The target was Excise, or a domain of it: MRKAVAQSATPADSPVNEAIRVGLARRRATQGALATHLQLSQPAIHRRMTGKVAWRISELVDVAAFLGLQVSELVADEMASR

The starting design was an antibody Fv of 227 residues: VH: EVQLVESGGGLVQPGGSLRLSCAASGFTISDYEMHWVRQAPGKGLEWVAGIYLGDGAIYYADSVKGRFTISADTSKNTAYLQMNSLRAEDTAVYYCARELEPGSSILGYWGQGTLVTVSS VL: DIQMTQSPSSLSASVGDRVTITCRASQDIEDDLAWYQQKPGKAPKLLISWANSLQSGVPSRFSGSGSGTDFTLTISSLQPEDFATYYCQQYLKYPFTFGQGTKVEIK

A model of the two together, with the target as the first chain:
Amino acid sequence: MRKAVAQSATPADSPVNEAIRVGLARRRATQGALATHLQLSQPAIHRRMTGKVAWRISELVDVAAFLGLQVSELVADEMASR
Amino acid sequence: EVQLVESGGGLVQPGGSLRLSCAASGFTISDYEMHWVRQAPGKGLEWVAGIYLGDGAIYYADSVKGRFTISADTSKNTAYLQMNSLRAEDTAVYYCARELEPGSSILGYWGQGTLVTVSS
Amino acid sequence: DIQMTQSPSSLSASVGDRVTITCRASQDIEDDLAWYQQKPGKAPKLLISWANSLQSGVPSRFSGSGSGTDFTLTISSLQPEDFATYYCQQYLKYPFTFGQGTKVEIK
């Protein structure tokens, strides 16, 4: 059950991407529906969700709107890290 | 072998309608993005619309939004472009295209095209 | 929308010449750039994807380079069958957009 990802902080496991996955699951929405909202192609959304490309702030504004969240809720853990 | 065959082009008056078909063989259309791209005579390429049946994603160019509808029928393995309120600037060869690999969004396979002429 | 601008709009070259076509995106498109070849009366043919990945069956004299906003298609030694119009196209964001095309003529 628990993955032995070695507690790695890889971009794919970032707090932002975890918040996005949780938000998608809560809304029963697909990654494809998010891509449509952002007008991103499938490879573009895939690179963001796997951490190969960082989300731009303007993109996160649109992600938050899609999920019914504030941008601060998507980035809270990253901003709180010290 | 992947094949795409467009049909339904022809001569139509401004304000008229046409439905283009793209009959696909060698693959199941629900597994791939399908796209329409047009080319006015002597002009460059313009992307028109795209659909992925897997999650129902649909996209349109602003120039056709509200007038054109992309769809597909998996039982016939065929994609469609319903074109309403046609204008002279819609005159073009319309190509159907399939993405190269699932999730790539790269227009890898193309049909021969079908000509749509919108003229009084 | 992301505008794609090709240069030159047309060129003439001799068989054996090195031909370079450039494509500039109005904003960063990462590596989501394809090149197509189109001959009169035919559908476009994919040559290169991901800015520099040669499609299977495309001669090795074709190559692509660049990332972000500035991209180049190079034909290292022009052949008579390379007479065509070439298009770049971005596929990062909808709507997908093409450059205006570059017509390559052989002297």

Binder residues are labelled VH or VL and numbered sequentially along each chain. All structures and effects on binding were computed, and none was measured.

The site centred on a target loop, Gln39–Leu40–Ser41, between helices carrying Thr36 on one side and Pro43, Arg47 and Arg48 on the other. In the starting design, CDR-L3 hydrogen-bonded to this loop through its backbone. Acidic CDR-L1 side chains paired with target Arg47, Arg48 and Arg56. VH Ser105 and VL Trp50 rested against target Pro43, and VH Tyr59 met target Thr36.

## Variant 1: VH 105

With VH Ser105→Arg, computed binding went down sharply. The serine in CDR-H3 had sat against target Pro43, whereas the arginine variant could not be placed reliably on the target. A long, positive side chain may have been hard to accommodate there, but no new contacts were available to confirm this.

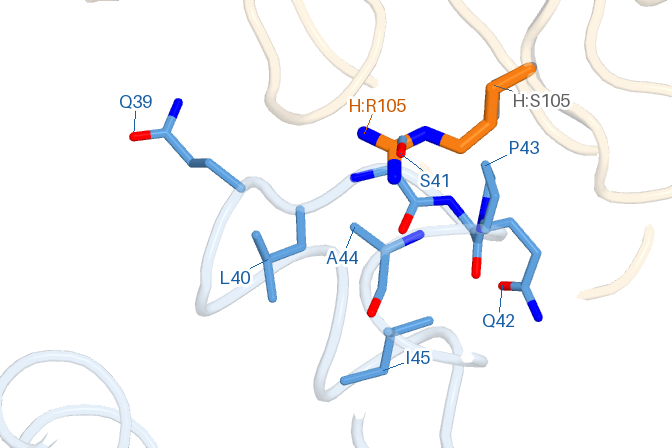
VH Ser105→Arg is overlaid on the earlier pose near target Ser41, Gln42 and Pro43, with the old side chain gray, the new one orange and target residues blue. Only one of the repeated predictions is pictured each time, with dashes for its possible hydrogen bonds; the description keeps to bonds found in a majority of the models.

## Variant 2: VL 92

VL Leu92→Asn was predicted to bind more tightly and became the best design so far. Both residues hydrogen-bonded to target Ser41 through the CDR-L3 backbone. The side chain became smaller and polar, but the unchanged contacts did not explain the gain.

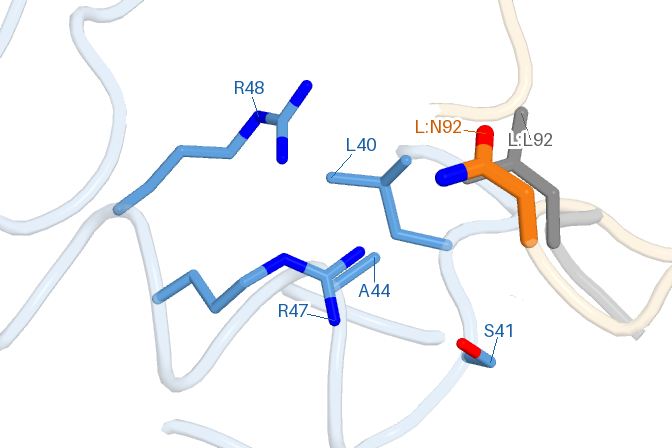
VL Leu92→Asn is shown with target Leu40, Ser41, Ala44 and Arg47.

## Variant 3: VH 105, VL 32 and 50

VH Ser105→Lys / VL Asp32→Glu / VL Trp50→Phe was predicted to bind far more weakly than the best design so far. VH Ser105 and VL Trp50 had both contacted target Pro43, and VL Asp32 had formed a salt bridge with target Arg47. The VL substitutions kept an acid and an aromatic ring but altered their reach. No dependable complex emerged, and the three effects could not be separated.

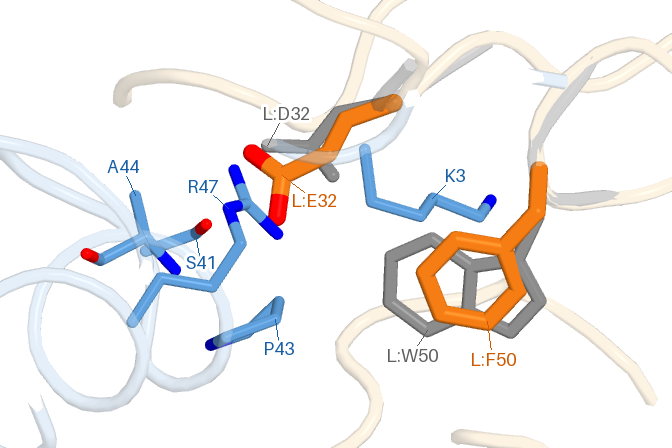
VL Trp50→Phe / VL Asp32→Glu is overlaid on the earlier pose beside target Lys3, Pro43 and Arg47.

## Variant 4: VH 105, VL 92 and 96

After VH Ser105→Asp / VL Asn92→Thr / VL Phe96→Leu, computed binding went down steeply. The replaced VH residue had touched target Pro43, and both VL residues had met target Ser41. The new binding geometry was uncertain. Designs with either charge at VH 105 had now fared poorly, suggesting a preference for neutral serine, although only arginine had been tested alone.

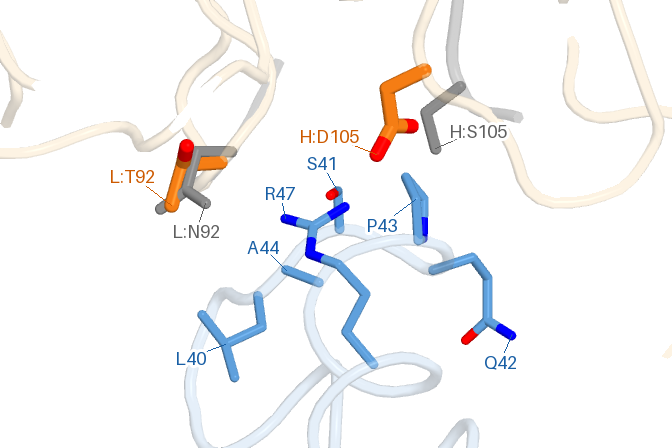
VL Asn92→Thr / VH Ser105→Asp is superimposed on the earlier pose near target Ser41 and Pro43.

## Variant 5: VH 59

With VH Tyr59→Phe, computed binding went up, and the substitution was carried forward alongside VL Asn92. Removing the hydroxyl cost this CDR-H2 residue its hydrogen bond to target Thr36, but the ring now lay against both Thr36 and Gln39. VH Glu33 also gained a hydrogen bond to target Gln42. Ring packing appeared to matter more here than the hydroxyl.

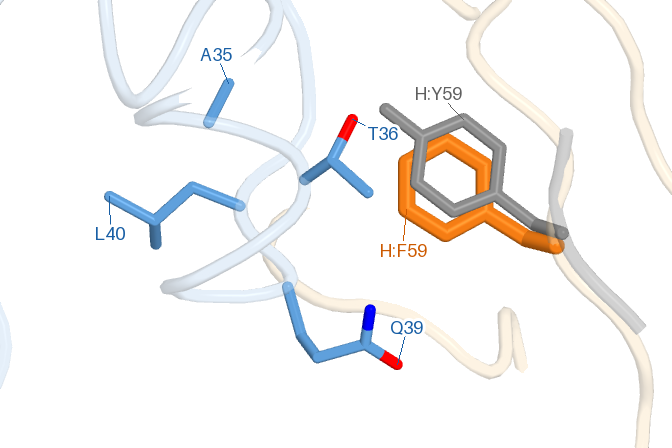
VH Tyr59→Phe is shown beside target Thr36 and Gln39.

## Variant 6: VH 55, VL 28 and 30

VH Asp55→Met / VL Asp28→Arg / VL Glu30→Pro was predicted to bind much more weakly. VL Asp28 had paired with target Arg56, and VL Glu30 with target Arg47, Arg48 and Arg56. Neither replacement kept a stable contact. VH Met55 reached target Thr30 and VL Asp31 picked up a salt bridge to target Arg47, without offsetting the loss. The likeliest cause was removing two acids, and adding a positive charge, opposite an arginine cluster.

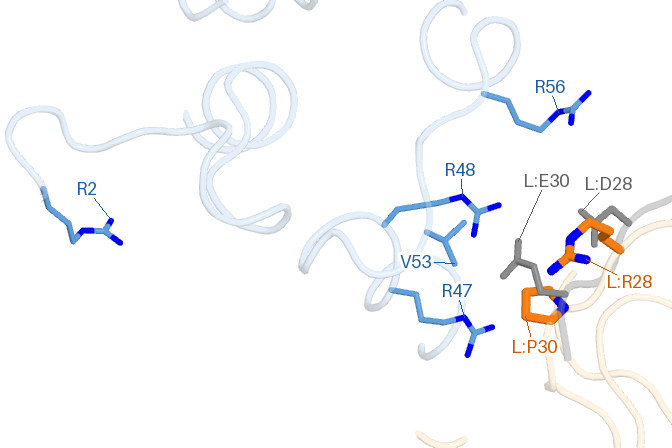
VL Glu30→Pro / VL Asp28→Arg is shown with target Arg47, Arg48 and Arg56.

## Variant 7: VH 104

VH Ser104→Trp brought computed binding down. Serine had only grazed target Pro43, and the much larger tryptophan did no more. The added bulk bought no packing, although the contacts did not show why it was unfavorable.

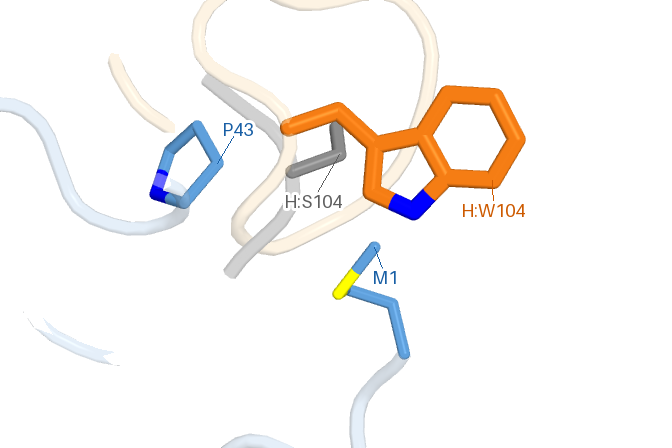
VH Ser104→Trp is shown near target Met1 and Pro43.

## Variant 8: VL 92

VL Asn92→Ile left computed binding about the same, so asparagine was retained. Isoleucine made the same backbone hydrogen bonds to target Ser41. Since a hydrophobic residue served as well as asparagine, polarity alone was unlikely to explain the earlier gain over leucine.

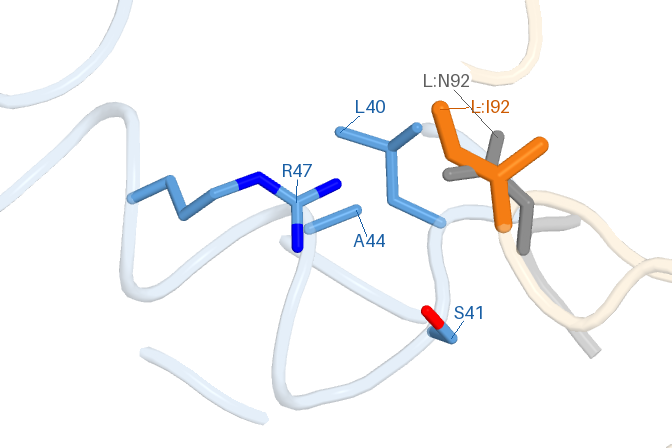
VL Asn92→Ile is shown with target Leu40, Ser41 and Ala44.

## Variant 9: VH 103, VL 91 and 93

VH Gly103→Ser / VL Tyr91→Arg / VL Lys93→Tyr was predicted to bind more weakly. VH 103 still only brushed target Gln42 and Pro43, and VL Arg91 kept the backbone bond to target Ser41. VL Tyr93 stayed against target Leu40 and added a hydrogen bond to target Glu59. However, VH Glu33 lost its bond to target Gln42, and VL Glu30 its salt bridge to target Arg56. An arginine near this basic surface may have been unfavorable, but it was not tested separately.

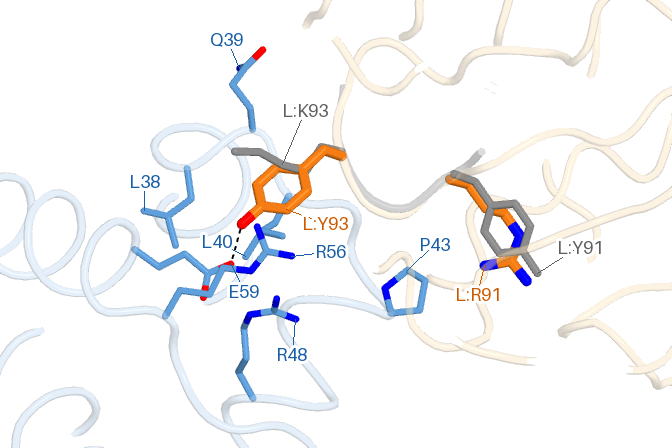
VL Lys93→Tyr / VL Tyr91→Arg is shown with target Leu40, Pro43 and Glu59.

## Variant 10: VL 91, 92 and 93

With VL Tyr91→Phe / VL Asn92→Ile / VL Lys93→Tyr, computed binding went up, and all three joined VH Phe59 in the best design so far. The backbone bonds to target Ser41 persisted, while VL Phe91 gained contact with target Pro43. VL Tyr93 lay against target Leu40 and Glu59, hydrogen-bonding to the latter, and VH Asp55 settled against target Gly32.

Because the isoleucine had been neutral alone, the wider aromatic packing was a plausible source of the gain, though neither ring could be credited individually.

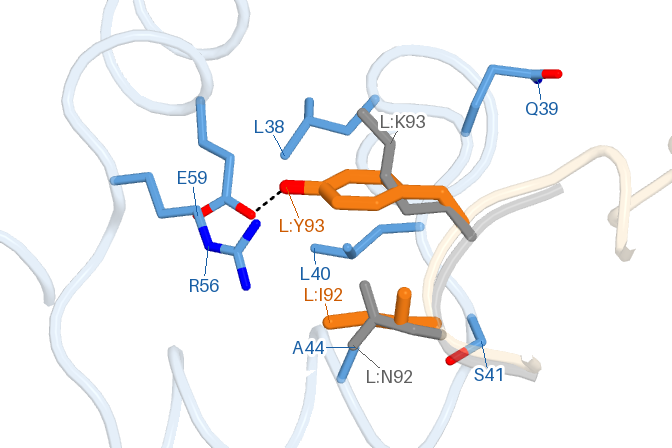
VL Asn92→Ile / VL Lys93→Tyr is shown beside target Leu40, Ser41 and Glu59.

## Variant 11: VL 91, 92 and 94

VL Phe91→Leu / VL Ile92→Leu / VL Tyr94→Ser sent computed binding far down. VL Leu91 no longer reached target Pro43, and VL Leu92 retained only part of the bonding to target Ser41. VL Ser94 added backbone hydrogen bonding to target Gln39 but lost the tyrosine's packing against Leu40 and Ser41. New CDR-H2 contacts with target Thr30, Gly32 and Thr36 did not compensate, suggesting that the CDR-L3 rings supplied a fit that smaller side chains could not.

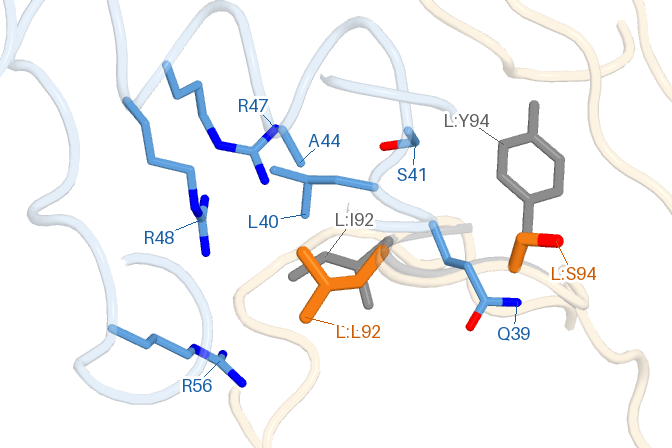
VL Ile92→Leu / VL Tyr94→Ser is shown with target Gln39, Leu40 and Ser41.

## Variant 12: VH 59, VL 52 and 94

VH Phe59→Lys / VL Asn52→Leu / VL Tyr94→Arg was predicted to bind far more weakly. VH Lys59 touched target Gln39 but lost Thr36, and VL Arg94 kept only the backbone bond to target Gln39. VL 52 made no lasting contact in either form. Packing by VH Asp55, VL Phe91 and VL Phe96 also disappeared. Exchanging two rings for flexible, positive side chains probably loosened the wider interface.

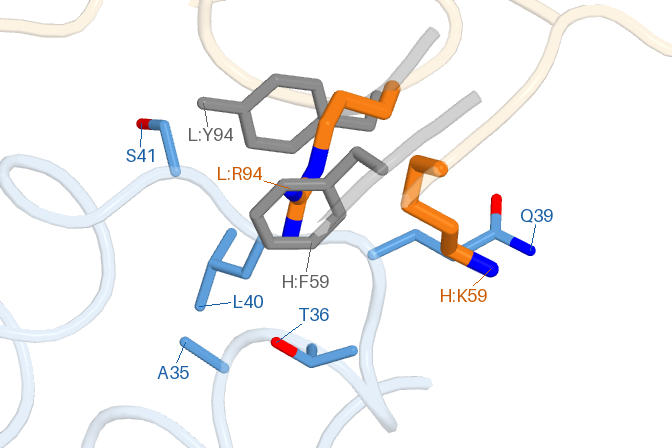
VL Tyr94→Arg / VH Phe59→Lys is shown near target Thr36, Gln39 and Leu40.

## Variant 13: VL 31, 94 and 96

For VL Asp31→Asn / VL Tyr94→Phe / VL Phe96→Leu, computed binding went down. VL Phe94 still engaged target Gln39 and Leu40, but neither it nor VL Leu96 preserved the packing against target Ser41. VL 31 had no stable contact before or after. VH Ser105 and VL Phe91 also lost target Pro43, and VH Asp55 lost target Gly32. Reduced packing at the central loop may have unsettled these other contacts.

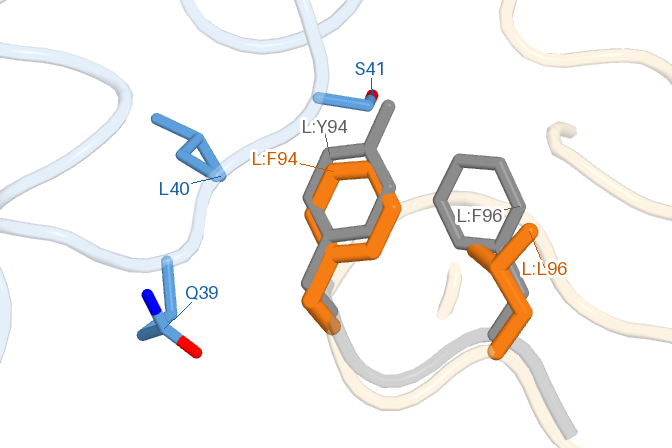
VL Tyr94→Phe / VL Phe96→Leu is shown with target Gln39, Leu40 and Ser41.

## Variant 14: VL 52

After VL Asn52→Met, computed binding was essentially unchanged, and the substitution was not kept. Neither side chain engaged the target consistently, which probably explained why this CDR-L2 position tolerated a polar-to-hydrophobic exchange.

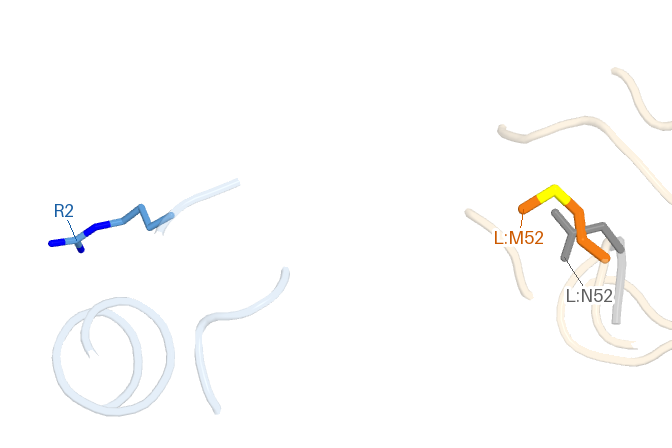
VL Asn52→Met is shown with target Arg2.

## Variant 15: VL 30

VL Glu30→Asp was predicted to bind more weakly. The shorter acid retained salt bridges to target Arg47, Arg48 and Arg56, and VL Asp28 even gained packing and a salt bridge with target Arg56. The contacts therefore did not account for the loss. Glutamate's extra methylene may have allowed better geometry among the arginines.

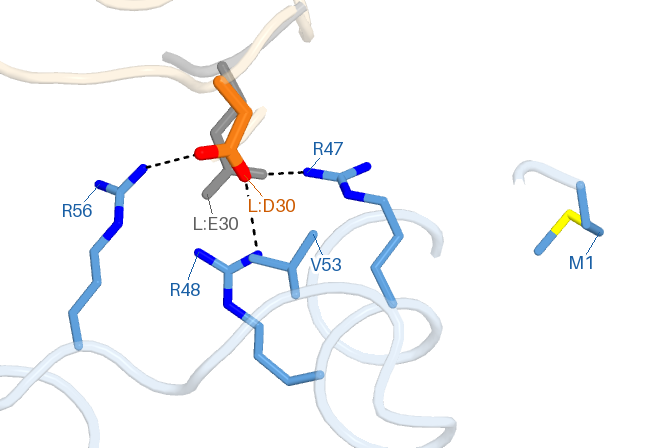
VL Glu30→Asp is shown among target Arg47, Arg48, Val53 and Arg56.

## Variant 16: VH 57 and 105, VL 91

With VH Ala57→Glu / VH Ser105→Gly / VL Phe91→Tyr, computed binding went down sharply. VH Ala57 had lightly touched target Gly32 and Thr36, while VH Ser105 and VL Phe91 had rested on target Pro43. The variant had no reliable placement, like every earlier one lacking VH Ser105. Glycine may have removed packing and made CDR-H3 more flexible, but the other substitutions could also have contributed.

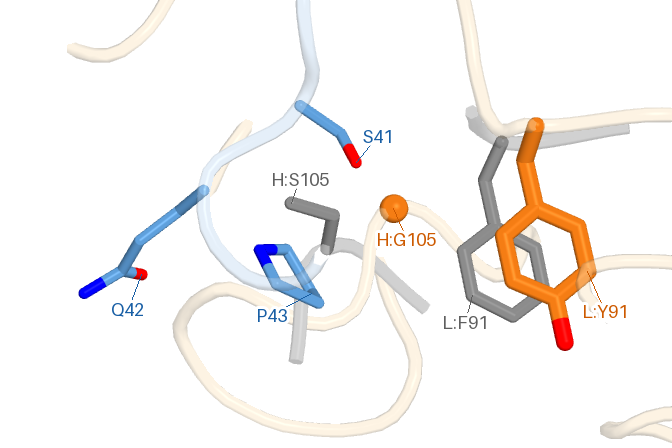
VL Phe91→Tyr / VH Ser105→Gly is overlaid on the earlier pose beside target Ser41, Gln42 and Pro43.

## Variant 17: VH 55

VH Asp55→Gln left computed binding roughly level, and aspartate stayed. Both residues lay against target Gly32, suggesting that this contact did not require a negative charge.

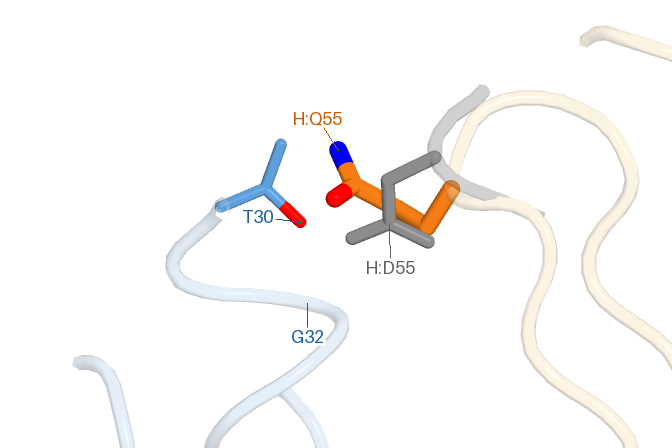
VH Asp55→Gln is shown near target Thr30 and Gly32.

## Variant 18: VH 59 and 104, VL 30

VH Phe59→Leu / VH Ser104→Thr / VL Glu30→Asp was predicted to bind more weakly. VH Leu59 lost target Gln39 and only skimmed Thr36, while VH 104 remained at the fringe of target Pro43. VL Asp30 kept its arginine partners, and VL Asp28 gained a salt bridge to target Arg56. However, VH Asp55, VL Tyr93 and VL Tyr94 lost packing against target Gly32, Glu59 and Ser41, respectively. The shorter acid had already been unfavorable alone, so the cost of losing the ring remained uncertain.

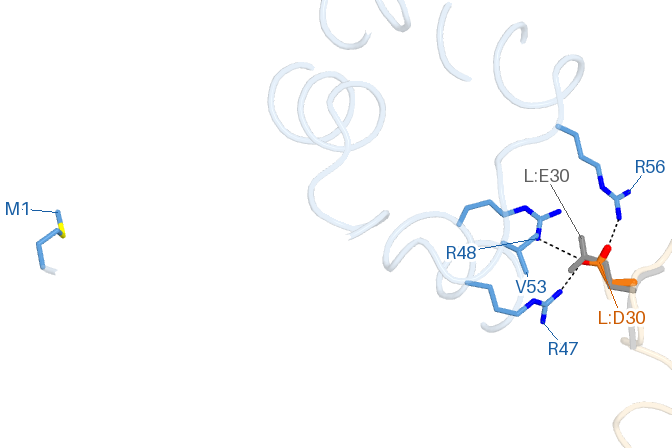
VL Glu30→Asp is shown with target Arg47, Arg48 and Arg56.

The best design overall was variant 10: VH: EVQLVESGGGLVQPGGSLRLSCAASGFTISDYEMHWVRQAPGKGLEWVAGIYLGDGAIFYADSVKGRFTISADTSKNTAYLQMNSLRAEDTAVYYCARELEPGSSILGYWGQGTLVTVSS VL: DIQMTQSPSSLSASVGDRVTITCRASQDIEDDLAWYQQKPGKAPKLLISWANSLQSGVPSRFSGSGSGTDFTLTISSLQPEDFATYYCQQFIYYPFTFGQGTKVEIK

It differed from the start by VH Tyr59→Phe / VL Tyr91→Phe / VL Leu92→Ile / VL Lys93→Tyr and was predicted to bind far more tightly, with a confidently modelled interface.

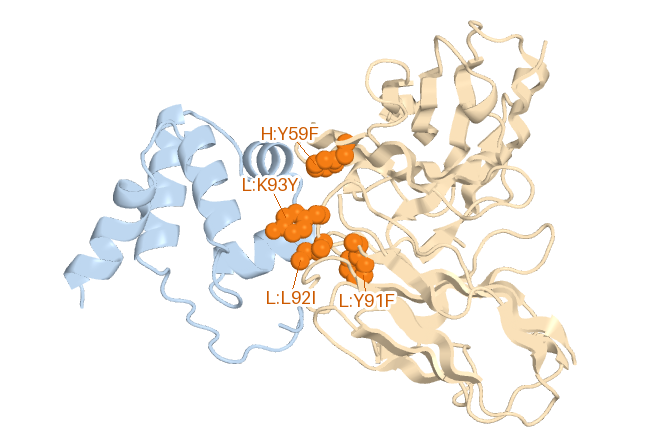
The final complex is shown with the target pale blue, the binder pale orange and the side chains that differ from the start as orange spheres.

Taken together, the predictions favored a CDR-L3 backbone hydrogen-bonded to target Gln39 and Ser41 and surrounded by aromatic side chains. VL Phe91 met target Pro43, VL Tyr93 met target Leu40 and Glu59, and VL Tyr94 and Phe96 covered the central loop, although the evidence for each came from combined substitutions. VL 92 accepted asparagine or isoleucine. Around this core, the predictions favored phenylalanine at VH 59, serine at VH 105, and acids at VL 28, 30 and 32 facing the target's arginines, with glutamate preferred at VL 30. VL 52 and VH 55 each tolerated the single substitution tried.

The predictions disfavored designs that replaced VH Ser105, placed tryptophan at VH 104, stripped acids from CDR-L1, or traded interface rings for smaller or positively charged side chains.